Student: The target is a photolyase/cryptochrome alpha/beta domain-containing protein from Cyanophyceae: MPSLIWFNEDSLNPEHQMVKDYADAPKVYVFDAPYLQAQNIAKHRIQFIYEALLEIPSIQIYKGETVAVLLQLIKDLAISEVVTTETPNHMIKGWQNELQKSIDLVTYPEIFPVTDHSSPRRFSRYWRKHERSWLTV

The starting design is an antibody Fv: VH: QVQLVQSGAEVKKPGSSVKVSCKASGYIKNLPISHWVRQAPGQGLEWMGVIIILLGTADYNQRFKGRVTITADESTSTAYMELSSLRSEDTAVYYCARTEQQQRAMSYWGQGTLVTVSS VL: DIVMTQTPLSLSVTPGQPASISCRSSRSSLSFTGSALLHWYLQKPGQSPQLLIYKVSNRYIGVPDRFSGSGSGTDFTLKISRVEAEDVGVYYCSQVDSGRATFGQGTKLEIK

This is the structural model for those sequences.
């Protein structure tokens, strides 16, 4: 079951449990110019995001409209499942909702810097596939 | 194989500008960052600046006080460095280099472009 | 910006003998995952620089195992266990900090 890990700027951790749980999955981030403008994100924060992304092994960094880029990757790579993190960001949540119309979305809790290998990734996947998991953010 | 090919040598007068190109060919997927480094005759390496190819965002060594402009054309895999208000002290070999994403180091270097500034 | 200081600036070595080059940075700098982005380059006579060691101690592909790097904080070292004639040139350390690179002055290695 081919999976794709989709990062957002609220979880740029190379040691995130989703990276460990999906070790062979492609890792993707999309710089979305309309989003960056709408969020009034300064150049120094763009630089910070970029520097953090470079620390994620084998990260694939794209520029474009986020949902469009992801749907094309899903098609080109025959992806059946997208793995991502929860976020308080309303625009990113909107993209997650739009993607869910076309593909299974597995969502991890935002945070935690500590390496928790005992994290119930199977449990999180089950919740996402069958019902809303938990109240976060 | 990755190869960086720079534009040819130039002879310039003081006060003019020079623009050096650096085209990457081969498997360039993981070469996101282009640096420019110069070397005056008999001297060491001097970092001039950097560009994030995908984003077009650049940063510069303040020693050049705004005389350097670095740009890139992602569609042609080409980076450019323009140095304005040339002085005789700017006579140097100008190198482009590309950073490999995993190593975070300048893994690939161009052949160098000699720029001679003389009256 | 970080200032990189190399010692010695010149080194004359008998073939087969070891060589050691020191690099000191004006301040410590680590990437977001705690790696020092400290690299070593060799510029052979008439050539462009080439990468030898990345992230303090990792040999780049094709670099002989007689080259090794070590260090932490502000103090770093490049060692050549047995110098060969092909090792002549100028060695540079470099550190990347927030995307900005700086180079040491260079160490010229010659064969005695």
């Amino acid at each position: 079951m081919p999976s794709l890990i989709w990062f957002n700027e609220d979880s740029l951790n190379p040691e995130h449990q989703m990276v460990k749980d999906y070790a062979d999955a492609p890792k993707v981030y999309v710089f979305d110019a309309p989003y960056l403008q709408a969020q009034n994100i300064a150049k120094h924060r763009i630089q910070f995001i970029y520097e953090a992304l470079l620390e994620i092994p084998s990260i694939q960094i794209y520029k474009g409209e986020t949902v469009a880029v992801l749907l094309q990757l899903i098609k080109d790579l025959a992806i059946s499942e997208v793995v991502t993190t929860e976020t308080p960001n309303h625009m990113i949540k909107g993209w997650q909702n739009e993607l869910q119309k076309s593909i299974d979305l597995v969502t991890y809790p935002e945070i935690f810097p500590v390496t928790d290998h005992s994290s119930p990734r199977r449990f999180s996947r089950y919740w996402r596939k069958h019902e809303r998991s938990w109240l976060t953010v | 194989q990755v190869q960086l090919v720079q534009s040819g040598a130039e002879v310039k007068k003081p006060g003019s500008s020079v623009k050096v190109s650096c085209k990457a060919s081969g498997y360039i997927k993981n070469l996101p960052i282009s640096h420019w480094v110069r070397q005056a005759p008999g001297q060491g390496l001097e970092w001039m600046g950097v560009i994030i190819i995908l984003l077009g965002t650049a940063d510069y060594n303040q020693r050049f006080k705004g005389r350097v402009t670095i740009t890139a054309d992602e569609s042609t895999s080409t980076a450019y460095m323009e140095l304005s208000s040339l002085r005789s002290e700017d006579t140097a070999v100008y190198y482009c280099a590309r950073t490999e994403q995993q190593q975070r180091a300048m893994s690939y270097w161009g052949q160098g472009t000699l720029v001679t500034v003389s009256s | 910006d970080i200032v990189m200081t190399q010692t010695p600036l010149s080194l004359s070595v008998t073939p087969g003998q070891p060589a050691s080059i020191s690099c000191r940075s004006s301040r410590s700098s680590l990437s977001f995952t705690g790696s020092a982005l400290l690299h070593w380059y060799l510029q052979k006579p008439g050539q462009s620089p080439q990468l030898l060691i990345y992230k303090v101690s990792n040999r780049y592909i094709g670099v002989p195992d007689r080259f090794s790097g070590s260090g932490s904080g502000t103090d770093f070292t490049l060692k050549i266990s047995r110098v060969e004639a092909e090792d002549v040139g100028v060695y540079y350390c470099s550190q990347v900090d927030s995307g900005r690179a700086t180079f040491g002055q260079g160490t010229k290695l010659e064969i005695k």

How does it sit?

Tutor: Binder residues carry HC or LC for heavy or light chain, and the rest are the target's. Numbering is sequential along each chain, not by an antibody scheme.

The Fv lies across a target helix and a nearby strand. HC I33 and HC I52 rest against Y50, and HC L55 against F31. HC L54 lies along I61, Y62 and K63, with a backbone hydrogen bond to K63. In CDR-H3, HC Q101 touches target L54 and bonds to the I59 backbone, while HC R104 forms salt bridges with E51 and E55. In CDR-L1, LC S31 and LC T33 hydrogen-bond to E55, and LC F32 covers F48 and A52.

Every structure and effect on binding here comes from computation, not experiment.

Student: Call the best design so far the template. What does LC F32→P do to it?

Tutor: It brings a predicted gain. Proline keeps the phenylalanine's contacts with F48 and A52 and adds E51. Its compact ring may fit closer to the helix, and it may also steady the loop. This variant becomes the template.

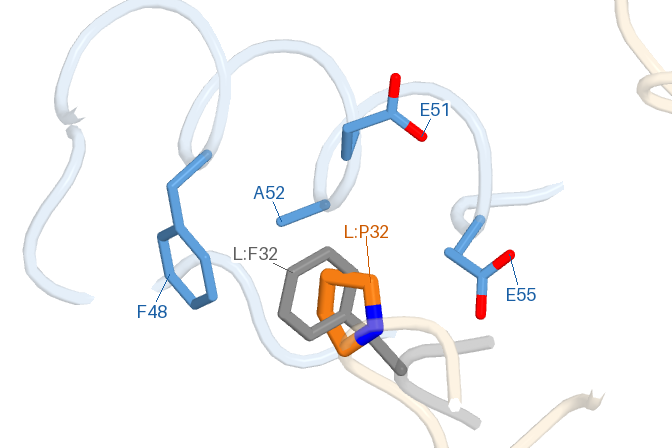
LC F32→P, with the old side chain gray, the new one orange, and target F48, E51, A52 and E55 blue. Dashes in these pictures mark polar contacts in a single prediction; only those that persist from model to model count as bonds in the text.

Student: What about HC Q101→M?

Tutor: It scores about level with the template, which stays. Either side chain leans on target L54, suggesting that the amide is dispensable. Nearby, HC Q102 gains a hydrogen bond to the target L54 backbone, while LC T33 loses its backbone bond to E55.

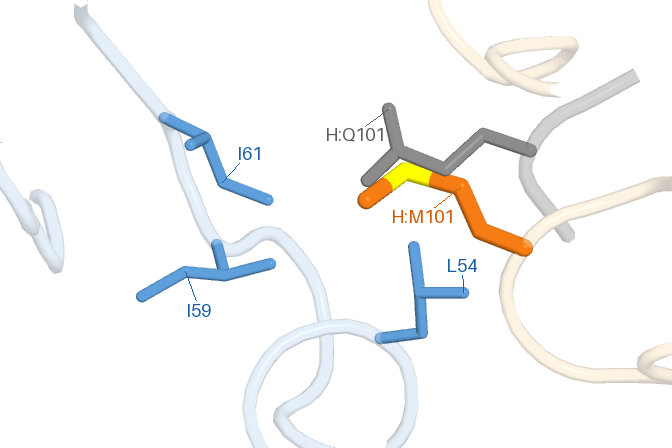
HC Q101→M beside target L54, I59 and I61.

Student: And HC L54→I, in CDR-H2?

Tutor: That variant is inferior by the score. Isoleucine still meets I61, Y62 and K63, but the backbone bond to K63 goes, as do the LC P32 contact with F48 and the LC T33 backbone bond to E55. Branching next to the main chain may make it harder to lie along the strand.

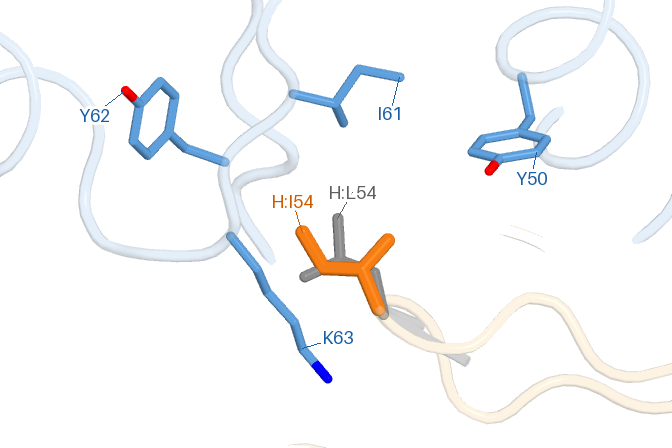
HC L54→I with target Y50, I61, Y62 and K63.

Student: How does HC R104→I fare?

Tutor: It scores below the template. Isoleucine touches target L54 and E55 but cannot replace arginine's salt bridges to E51 and E55. HC P32 and HC I33 pick up hydrophobic contacts on the helix, apparently too little to compensate in this template.

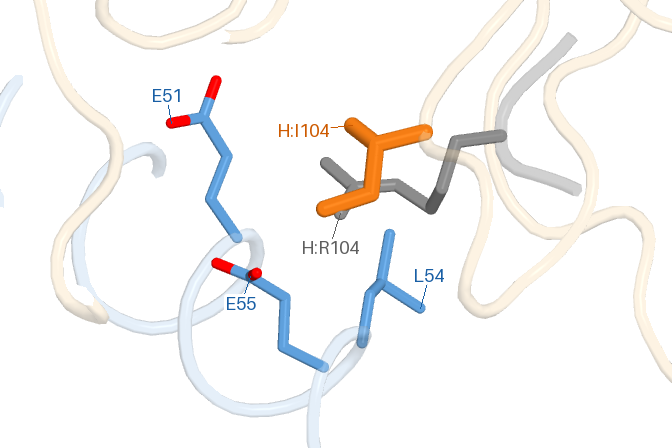
HC R104→I facing target E51, L54 and E55.

Student: Suppose HC M106→L, LC P32→F and LC A101→V come together.

Tutor: The predicted loss is large. The restored phenylalanine keeps F48 and A52, gives up E51 and reaches R122 and F123, and the Fv shifts on the target. The other two positions have no stable target contact before or after, though they could affect how the loops are supported. Losing the proline plausibly contributes, but this variant cannot apportion the blame.

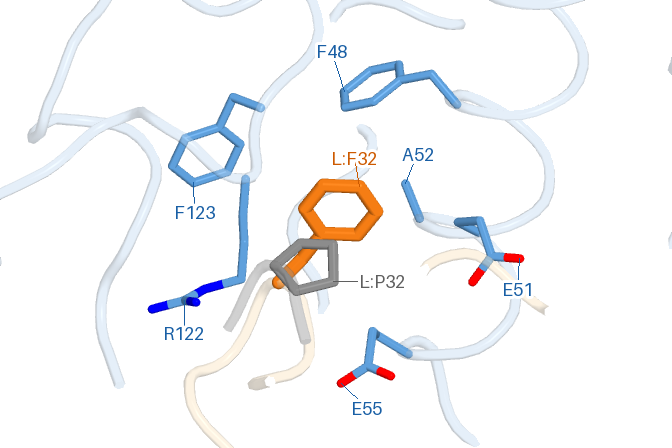
LC P32→F near target F48, E51, A52, R122 and F123, with the old binder laid onto the new pose.

Student: What of HC I52→L, LC T33→S and LC V96→I?

Tutor: Together they score below the template. HC L52 keeps Y50 and adds Q47, and LC position 96 makes no lasting contact either way. LC S33 still hydrogen-bonds to E55 but lacks threonine's backbone bond to it and its contact with P14. The smaller side chain may leave that spot underfilled, although no substitution is isolated here.

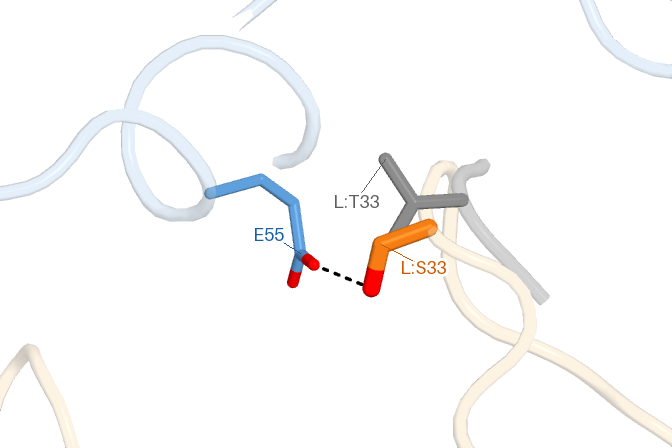
LC T33→S beside target E55, with the old binder overlaid on the new pose.

Student: And HC E100→P with LC P32→F and LC V96→I?

Tutor: This is a predicted loss. Phenylalanine touches F48, E51 and A52 just as proline does, and the other two positions have no steady hold on the target in either form. The pose moves, bringing HC T57 against K43. The contacts do not explain the result.

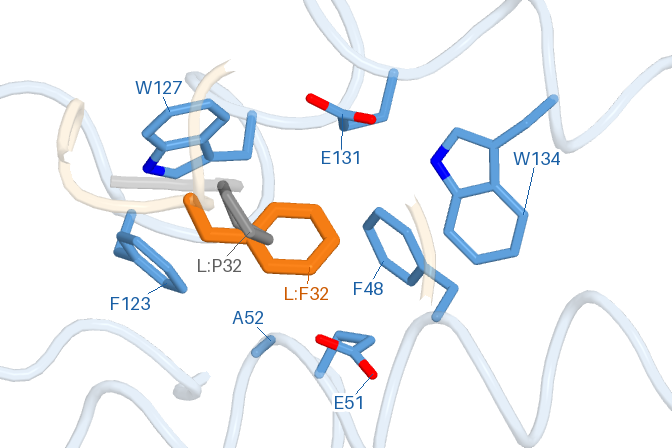
LC P32→F with target F48, E51, A52, F123 and W127, the old binder superposed on the new pose.

Student: What happens with LC S31→E alone?

Tutor: It scores far below the template. Serine's hydrogen bond to E55 gives way to a carboxylate close to that same glutamate. Repulsion between the negative charges is the likely cause, and the disturbance seems to spread along the loop: LC P32 leaves F48 and E51 for Y126, and LC T33 loses its backbone bond to E55.

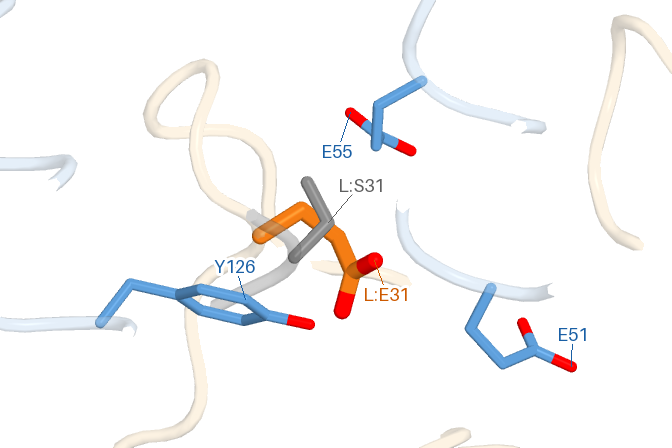
LC S31→E with target E51, E55 and Y126, the old binder laid over the new pose.

Student: How about HC L54→Q?

Tutor: By the score, it is inferior. Glutamine keeps the backbone bond to K63 and adds a hydrogen bond to the I61 backbone, but loses leucine's packing along I61, Y62 and K63. Taken with the isoleucine variant, this suggests that the site prefers both leucine's hydrophobicity and its shape.

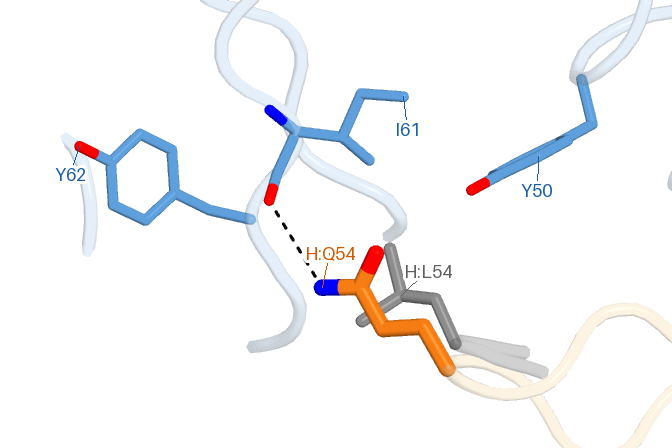
HC L54→Q near target Y50, I61 and Y62, with the old binder overlaid on the new pose.

Student: And HC R104→H?

Tutor: A large predicted loss follows. Histidine touches target E51, L54 and E55 and hydrogen-bonds to E55, but the salt bridges vanish and the Fv repositions. Being shorter and mostly neutral, it is probably a poor substitute where arginine spans these glutamates. Its rigid ring may fit awkwardly too.

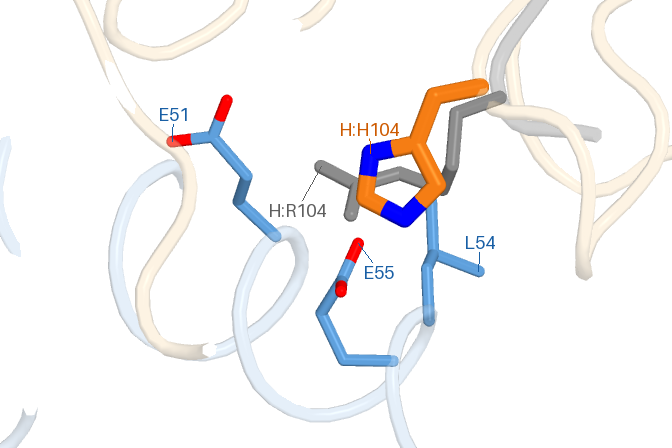
HC R104→H against target E51, L54 and E55, with the old binder superposed on the new pose.

Student: What does LC T33→H do?

Tutor: It scores above the template. Histidine preserves threonine's contacts with P14 and E55, including the hydrogen bonds to E55. It also reaches A52 and bonds to the backbone of L12. The larger polar ring seems able to span the gap between the helix and the neighboring loop. The template now carries LC P32 and LC H33.

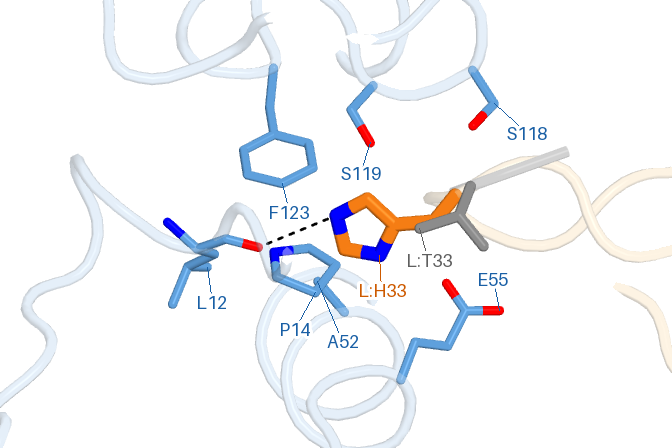
LC T33→H among target L12, P14, A52 and E55, with the old binder laid onto the new pose.

Student: What about HC T57→L, LC S31→T and LC G99→F together?

Tutor: The combination is superior by the score. HC L57 settles against K43 and I46, where threonine has no stable contact. LC T31 keeps a hydroxyl bonded to E55 and adds packing against E51 and E55. In CDR-L3, LC F99 trades glycine's backbone bond to E51 for a ring lying across target Q47, Y50, E51 and L54.

The pose shifts as well. HC D59 gains a salt bridge to K43 and a hydrogen bond to Q47, while HC R104 loses its bridge to E55. Covering more of the helix is a plausible reason for the gain, but no single substitution can take the credit. All three enter the template.

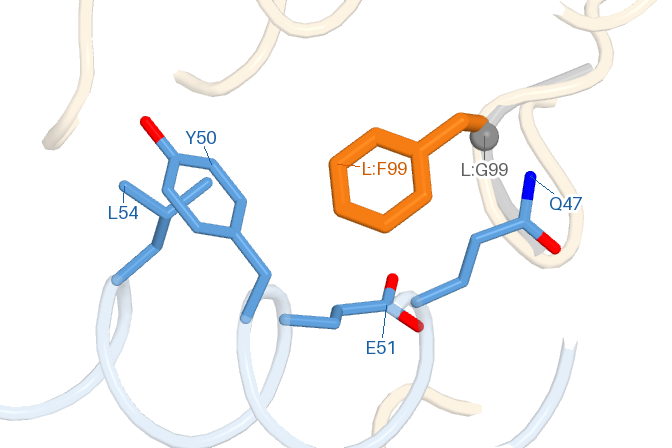
LC G99→F with target Q47, Y50, E51 and L54.

Student: How does HC D59→S compare?

Tutor: There is essentially no predicted change, so the template keeps aspartate. Serine retains the hydrogen bond to Q47 but drops the salt bridge and packing with K43. That charge pair may be worth little, as often happens when water competes for both partners.

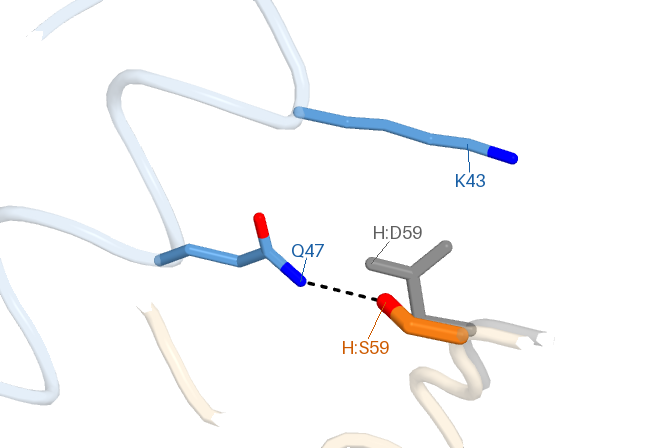
HC D59→S beside target K43 and Q47.

Student: And HC A58→V, HC D59→P and LC P32→Y?

Tutor: That variant is far inferior by the score. HC V58 lacks alanine's backbone bond to K43, and HC P59 loses K43 and only grazes Q47. LC Y32 keeps F48 but exchanges E51 and A52 for F123 and Y126. The Fv shifts, and despite some new contacts, HC L54 leaves Y62 and HC Q101 loses its bond to the target L54 backbone. Proline may distort CDR-H2, or tyrosine may be too bulky for the helix; their effects cannot be separated.

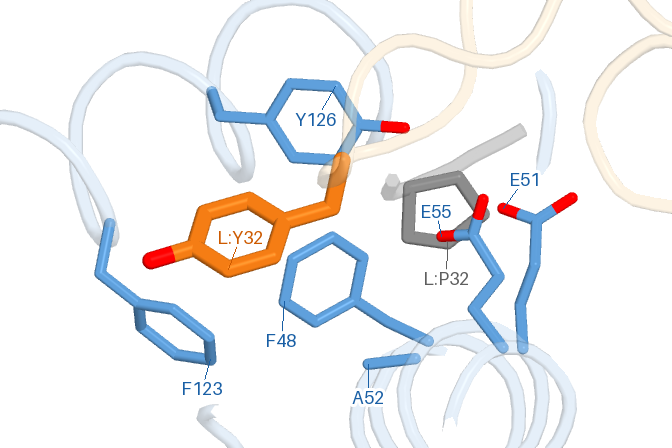
LC P32→Y near target F48, E51, A52, F123 and Y126.

Student: What does HC R104→M give?

Tutor: It scores about the same as the template, so arginine stays. Methionine gives up the salt bridge and packing with E51 and lies against target L54 and E55 in a shifted pose. A positive charge is thus not always needed here. Arginine may matter less now that it no longer bridges to E55, or a long, flexible chain may replace it better than isoleucine or histidine can. The templates differ, so both readings remain open.

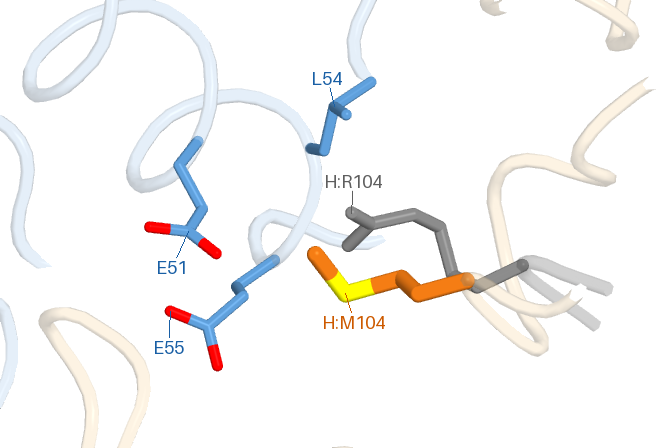
HC R104→M with target E51, L54 and E55.

Student: Which design is best overall?

Tutor: The one carrying HC T57→L, LC S31→T, LC F32→P, LC T33→H and LC G99→F. It scores far above the start, and its interface is predicted with confidence.

Its sequence is: VH: QVQLVQSGAEVKKPGSSVKVSCKASGYIKNLPISHWVRQAPGQGLEWMGVIIILLGLADYNQRFKGRVTITADESTSTAYMELSSLRSEDTAVYYCARTEQQQRAMSYWGQGTLVTVSS VL: DIVMTQTPLSLSVTPGQPASISCRSSRSSLTPHGSALLHWYLQKPGQSPQLLIYKVSNRYIGVPDRFSGSGSGTDFTLKISRVEAEDVGVYYCSQVDSFRATFGQGTKLEIK

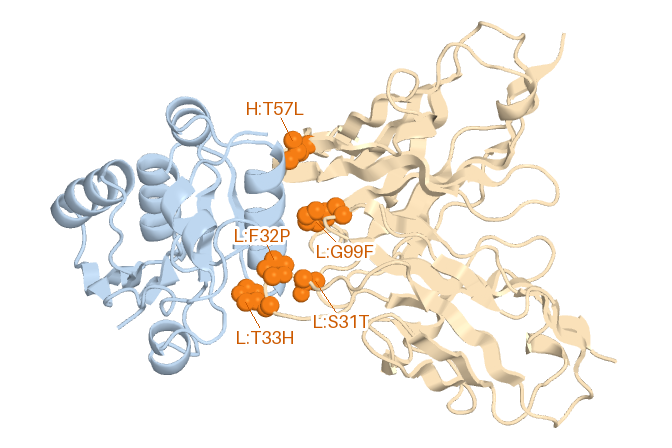
The whole final complex, with the target pale blue, the binder pale orange and side chains that differ from the start as orange spheres.

Student: So what does this target want from a binder?

Tutor: The predictions favor broad coverage of the helix from K43 to E55, with hydrogen-bond donors at its acidic end. In CDR-L1, that means a small hydroxyl side chain at LC 31 for E55, a compact proline at LC 32 against F48, E51 and A52, and histidine at LC 33 linking E55 to the loop at L12 and P14.

Elsewhere they favor hydrophobic side chains, notably leucine at HC 54 along the strand. HC I33, HC I52 and HC L55 surround Y50, though none is varied alone. LC F99 and HC L57 extend the coverage and are supported as a set with LC T31. At HC 104, a long side chain against target L54 does best: arginine, or equally methionine in the final template. HC 101 tolerates methionine, and HC 59 serine.

The predictions disfavor a negative charge at LC 31, isoleucine or glutamine at HC 54, and isoleucine or histidine at HC 104. Aromatic rings at LC 32 also look best avoided, as does proline at HC 59, though the evidence against that comes only from a combination.